Q: The target is an alpha/beta fold hydrolase from Streptomycetaceae: MGAQQPKWDQAGQMPSAVDTVTAWRAPQRRPVVVAVHGMEDSWQSWETLTGLLGAEHQVYALDLPWRAGNDYRWRQYGSPAHWLHQGLQAIPEPVDVLLGHSFGANAVLQYLAQCGPAGPAARTAVLAAPFYRPSTLVCDWSLYHQSFAGFRSVMTEGMRTRLGPRAAAMEADLLASMADKLIERIGPMGFLALYDQFVATTELNLSQVPIPALVLAGEHDQGLAGDRAQALAEAMPMADVQLSPEFGHFFHVDHARESYERITAFLRAHLVDADARSHDTATRELLHEPSAATRHTADPTEPLMTTQPQNGHTA

The starting minibinder is: MELKLSAEERKKLTNKLTYPAIYMDEESFKEALAYFKKKAEEDDGKDEKIKIALEAYEVAFEIREKMKK

Computed backbone of the complex, before any changes:
Amino acid sequence: MGAQQPKWDQAGQMPSAVDTVTAWRAPQRRPVVVAVHGMEDSWQSWETLTGLLGAEHQVYALDLPWRAGNDYRWRQYGSPAHWLHQGLQAIPEPVDVLLGHSFGANAVLQYLAQCGPAGPAARTAVLAAPFYRPSTLVCDWSLYHQSFAGFRSVMTEGMRTRLGPRAAAMEADLLASMADKLIERIGPMGFLALYDQFVATTELNLSQVPIPALVLAGEHDQGLAGDRAQALAEAMPMADVQLSPEFGHFFHVDHARESYERITAFLRAHLVDADARSHDTATRELLHEPSAATRHTADPTEPLMTTQPQNGHTA
Amino acid sequence: MELKLSAEERKKLTNKLTYPAIYMDEESFKEALAYFKKKAEEDDGKDEKIKIALEAYEVAFEIREKMKK
């Protein structure tokens, strides 16, 4: 178990997980949701939505290398899917749901498409505002410039979302100037991180993704605008693509209630049915094969929870 | 005494070098990338600015290569 710390990583740059639920848990195991933030964002961006989800789910938010203020050197040591996989090692129980936003949604998508024979370490996925390049979008300078313009637009919207009501009180020129300074600080390395993930989506073998996935996006969000959403749905049979004319890119923040309602409706359709089939399978095994298998079919998520009800760690 | 660049100074220098490298003509780019690769090898990692310049050109290379597909 050798150390794998990259030279640029000064402790604390590695992925970590934050248990975002501190409320009393029911005696029954609750489904585990792992939230994956977008580029130049943070695990805290999930606060409102995870507060809603926490009533019926155990929620963790990963803190990943593409967080706000990063220098993008994590790219030298692994793909977004690699770093997501590393972050999942910090989760102390089996994962039921991977919930990603924007760049984080695409990290999940890449992870799901690149799982080995063991399959993904999750039973469902929710992809909020992902981006997809159908093969008909040729990777040329025109696409590069369009993509950079979209990048600027998304960073501006993110700035507005983070400022909340204060954004309404600011002059448009000031807000644009703040967004331009952010884009300047992110630089070409940050844009390359995004563009590389976008360009690579065409090559992902999405037909091999073996779990149900909900895709939520704004109808006019550039990541899935035009024929991109339909192309994604055709490439990924397990995806349920839902577009809303009311959603911007950051709807998980500014439309958190509706996001919650769509997510939980999806999860009820796919997690409850799997649990019912799981119990039925376990019952059949007990009736036909009296073996050691019966000793661990009750709850595959029962790790040795010796300290914390959420993750087994103390802060 | 030689002062190391701060993280912010490194990021600004990297960005300043990368944008021109993305848009320069192919021949000039190839020459510059080869030059900085050679300088980094000769320097054995001692000059932080040479290391940053190489990094900038490697980022630009990745972007430019995507336009050839």

A: All structures and binding effects here are computed predictions, with no experimental test behind them.

Q: What happens with the binder mutations N15→W in helix 1 and M67→N in helix 3?

A: Predicted affinity stays about level, and the starting design remains the running best. Neither design is placed reliably on the target, so there are no trustworthy contacts to compare.

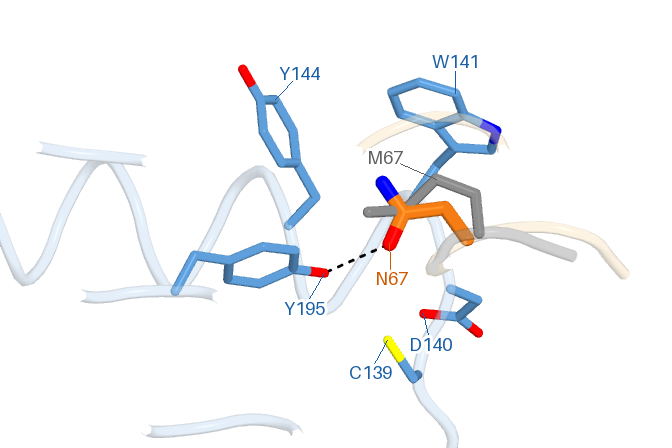
Binder mutation M67→N with target D140, W141 and Y144, showing the old side chain in gray, the new one in orange and target residues in blue. Only one of the repeated predictions is pictured each time, with dashes for its possible hydrogen bonds; some don't hold up in repeat predictions, and the text doesn't count them.

Q: What about Y19→I in helix 1 with I63→M in helix 3?

A: Predicted affinity falls, and both are dropped. The pair removes an aromatic ring and swaps a branched side chain for a flexible one, but the binding geometry is too uncertain to explain the loss.

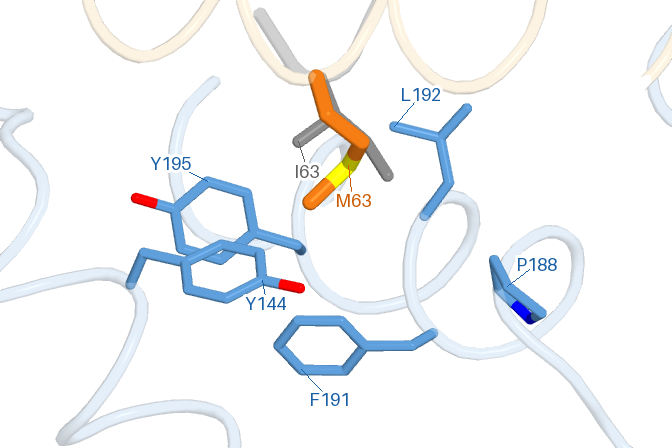
Binder mutation I63→M with target Y144, P188 and L192.

Q: And E55→Y with E62→M, both in helix 3?

A: This design lowers predicted affinity, so the glutamates stay. Two negative charges give way to greasier groups, though without a dependable pose the cause is unclear.

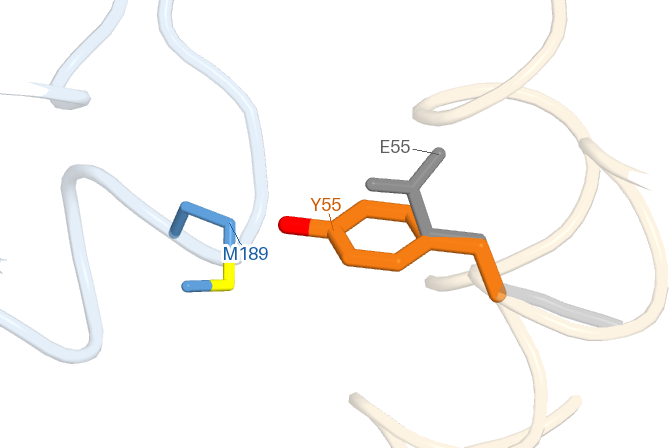
Binder mutation E55→Y with target M189, the old binder overlaid on the new pose.

Q: What does K69→Q do at the binder's tail?

A: It leaves predicted affinity essentially unchanged and is not kept. A neutral amide replaces a positive charge, and the binder's placement remains unresolved.

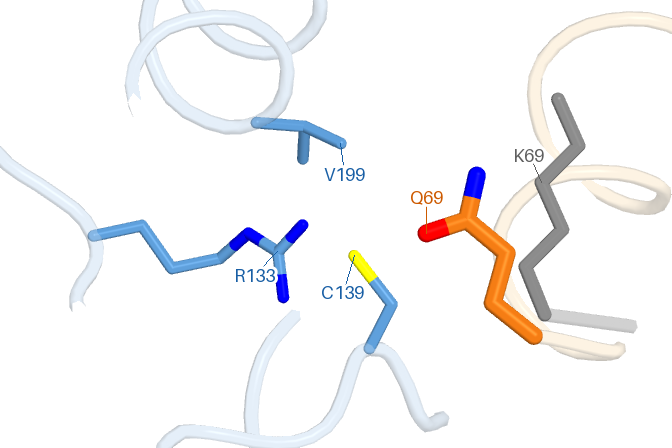
Binder mutation K69→Q with target R133, C139 and V199.

Q: How does M67→L in helix 3 fare?

A: Predicted affinity falls, so methionine stays. Leucine is also hydrophobic, but branched and less flexible; no reliable contacts show whether that matters.

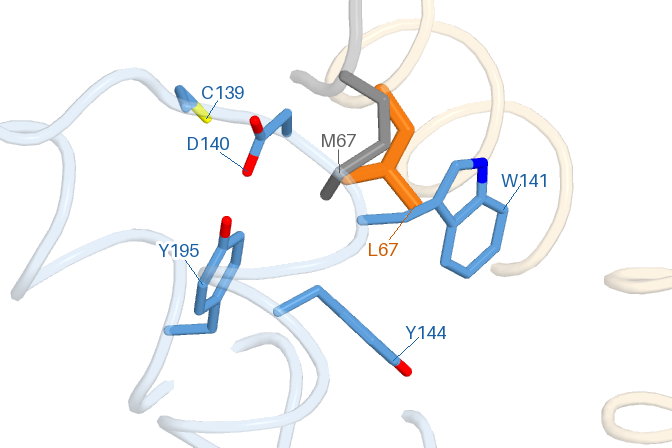
Binder mutation M67→L with target D140, W141 and Y144.

Q: What about K4→S, in the binder's opening loop?

A: There is no appreciable change in predicted affinity. Trading lysine for a small polar residue leaves the docking uncertain, and the starting design is still the running best.

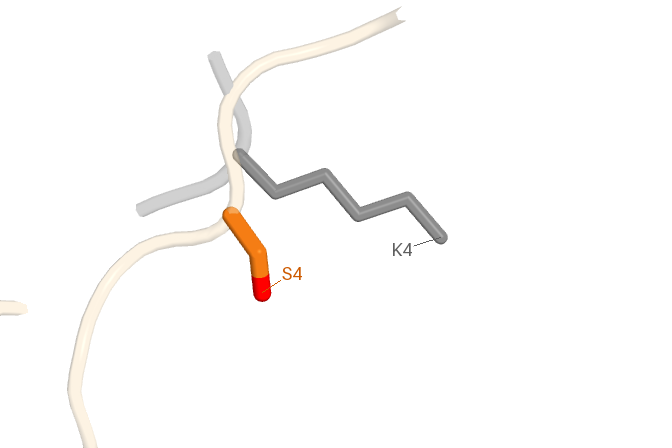
Binder mutation K4→S, with no target residue near enough to draw.

Q: And K66→L in helix 3?

A: Predicted affinity rises sharply, making this the running best. The binder now takes a well-defined position, with its L66 resting against target Y195, D196 and V199. The tyrosine ring and valine offer a nonpolar surface that probably suits leucine better than charged lysine, despite the neighboring aspartate.

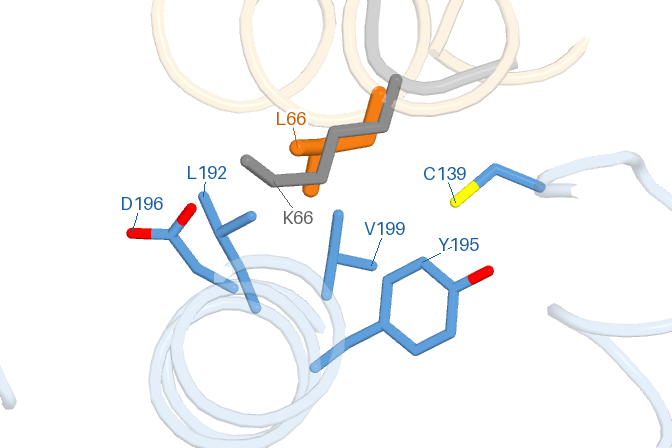
Binder mutation K66→L with target Y195, D196 and V199.

Q: With L66 in place, what does K11→N in helix 1 do?

A: Predicted affinity rises, and the mutation is carried forward. The lysine hydrogen-bonds to the backbone of target N70 and R185 and lies against D71 and I186. Asparagine keeps the D71 contact and hydrogen-bonds to target R73 instead.

Nearby, binder T14 now meets target M189, while binder N15 reaches target G187 and bonds to the R185 backbone. A shorter, neutral side chain near the target's positive R73 may let helix 1 settle more snugly.

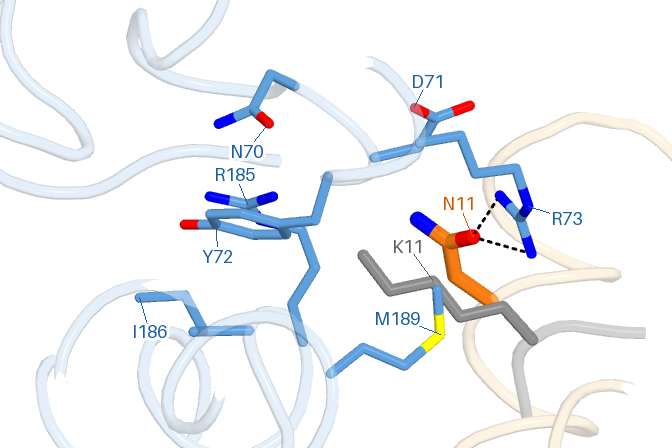
Binder mutation K11→N with target N70, D71, R73 and R185.

Q: What comes of T18→A in helix 1 together with M67→I in helix 3?

A: The pair raises predicted affinity and joins the running best. Alanine touches target P188, as threonine does. Isoleucine retains methionine's contacts with target D140, W141 and Y144 and gives up Y195, while its backbone gains a hydrogen bond to that of D140.

Binder V59 and I63 also reach target P188, although I63 leaves W141, and binder K69 meets target V199. Helix 3 may be better seated, but neither mutation can be credited alone.

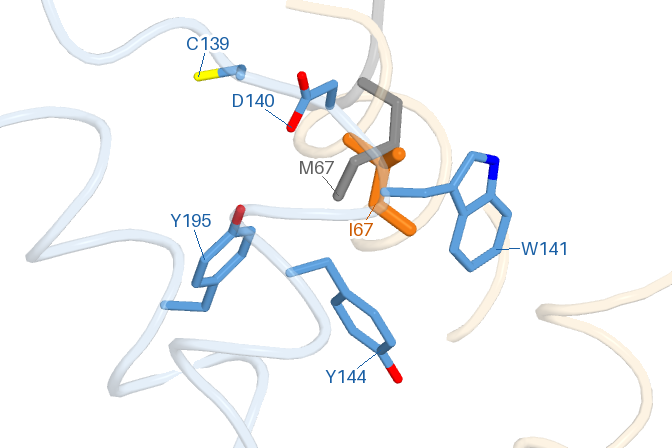
Binder mutation M67→I with target D140, W141, Y144 and Y195.

Q: How about R10→A in helix 1 with L66→Y in helix 3?

A: Predicted affinity falls steeply, and neither is kept. Alanine removes a positive charge close to target R73 but makes no lasting contact. Tyrosine keeps leucine's partners and adds a hydrogen bond to target D196.

Both changes sound helpful, yet the binder shifts: its N11 and I67 lose their hydrogen bonds to target R73 and D140, and its K69 leaves target V199. The bulky ring may force that shift, though losing the arginine could contribute.

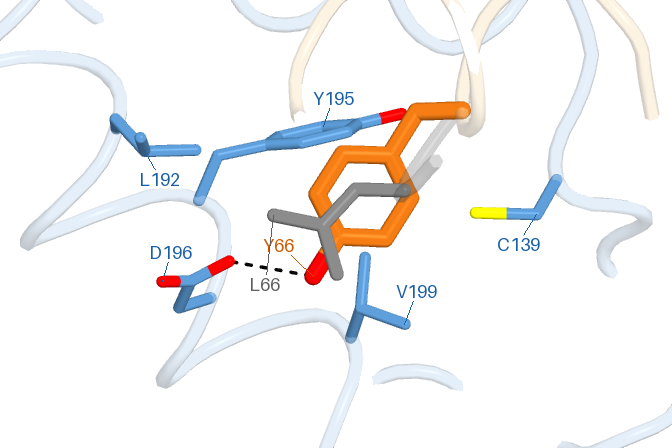
Binder mutation L66→Y with target Y195, D196 and V199.

Q: What does I63→V in helix 3 do?

A: Predicted affinity holds roughly steady, so the running best keeps isoleucine. The smaller valine still meets target Y144 and L192 but no longer reaches P188. Binder Y23 gains a hydrogen bond to target H145, while binder E62 approaches the similarly negative target D196. These changes may offset one another.

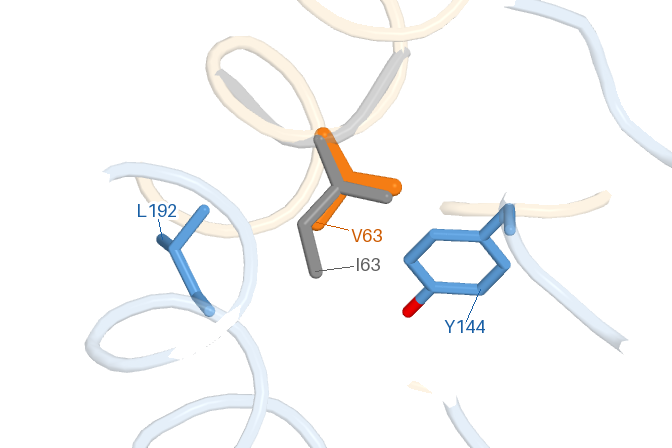
Binder mutation I63→V with target Y144 and L192, the old binder overlaid on the new pose.

Q: And N15→I in helix 1?

A: A large fall in predicted affinity follows, so asparagine stays. It hydrogen-bonds to the backbone of target R185, I186 and M189. Isoleucine lies against target R185, G187 and P188, but its side chain cannot form such bonds. Binder N11 also loses target D71, and binder I22 loses target P188.

The amide probably anchors helix 1 in this pose. The earlier design with tryptophan here shows no such penalty, perhaps because it has no settled pose to lose.

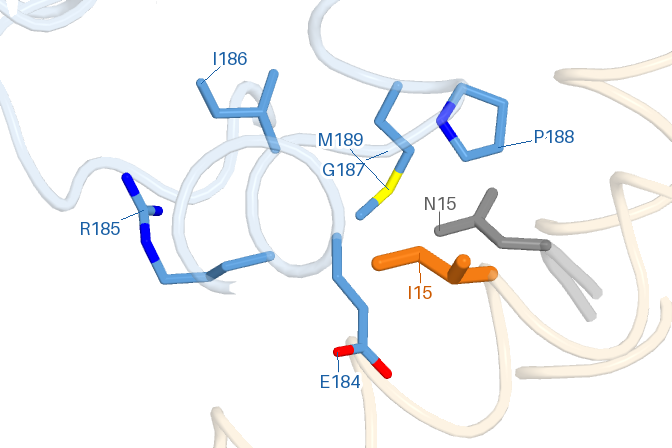
Binder mutation N15→I with target R185, I186, G187, P188 and M189.

Q: What about E55→M with L66→F, both in helix 3?

A: Predicted affinity falls far below that of the running best, and both are discarded. Methionine gives up glutamate's salt bridge to target R73 and only grazes D71, Q76 and M189. Phenylalanine contacts the same target residues as leucine.

The hydrogen bonds from binder N11 to target R73 and binder I67 to target D140 disappear, and new contacts, including a salt bridge from binder R10 to target D71, apparently fail to compensate. The lost charge, the larger ring or both could be responsible.

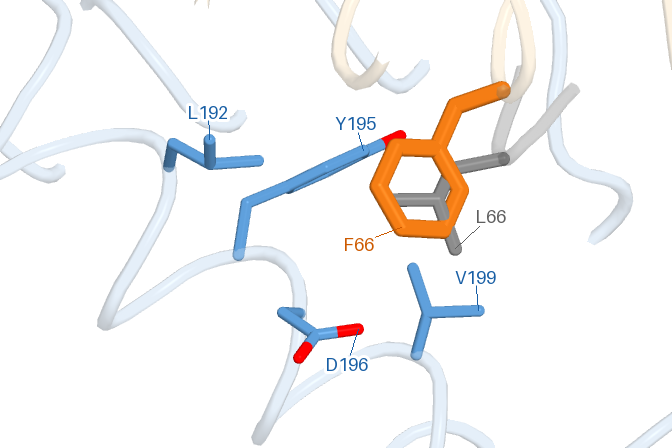
Binder mutation L66→F with target Y195, D196 and V199.

Q: How does E55→D alone compare?

A: Predicted affinity is much the same, and glutamate is retained. The shorter aspartate preserves the salt bridge to target R73, and binder Y23 picks up a contact with target H145. This suggests some freedom in length when the negative charge remains.

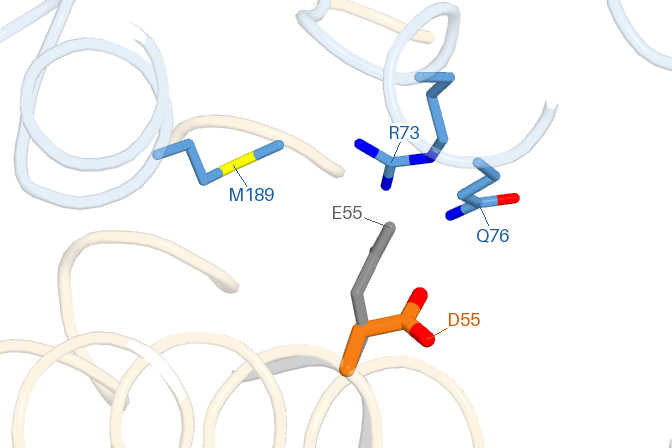
Binder mutation E55→D with target R73, Q76 and M189.

Q: And L66→M in helix 3?

A: Predicted affinity falls, so leucine stays. Methionine covers the same target Y195, D196 and V199, but binder K69 loses its contact with V199. Leucine's compact, branched shape probably fits this surface better than a longer, more flexible chain.

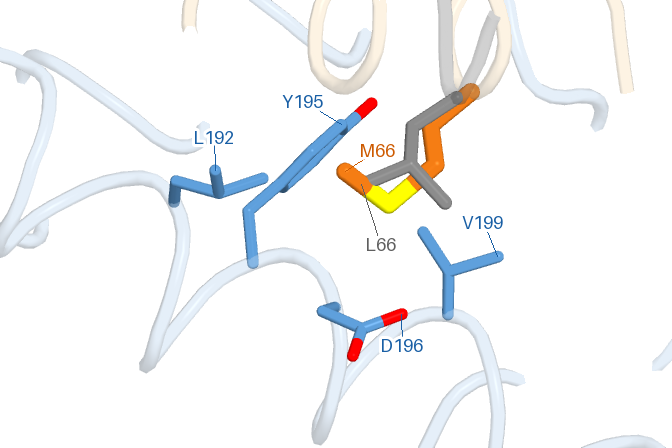
Binder mutation L66→M with target Y195, D196 and V199.

Q: Which design is best overall?

A: The one carrying K11→N, T18→A, L66 from K66→L, and M67→I. It has a confidently modeled interface and far higher predicted affinity than the start: MELKLSAEERNKLTNKLAYPAIYMDEESFKEALAYFKKKAEEDDGKDEKIKIALEAYEVAFEIRELIKK

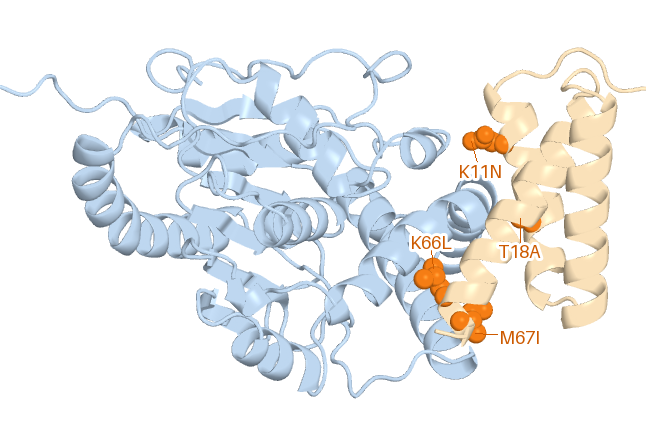
The final complex, with the target in pale blue, the binder in pale orange and side chains that differ from the start as orange spheres.

Q: What does this target want from a binder?

A: On helix 3, the predictions favor branched hydrophobic side chains, above all L66 against target Y195 and V199. Isoleucine or valine at binder position 63 suits target Y144 and L192. Binder I67, beside target W141, and A18 on helix 1, against target P188, are favored as a pair.

They also favor small amides on helix 1: N11 for target R73, and N15 for the target backbone at R185, I186 and M189. Either acidic residue at binder position 55 can pair with target R73.

The predictions argue against isoleucine at binder position 15 and lysine or methionine at 66. Aromatic rings at 66 and loss of the charge at 55 also look unfavorable, although that evidence comes only from paired mutations.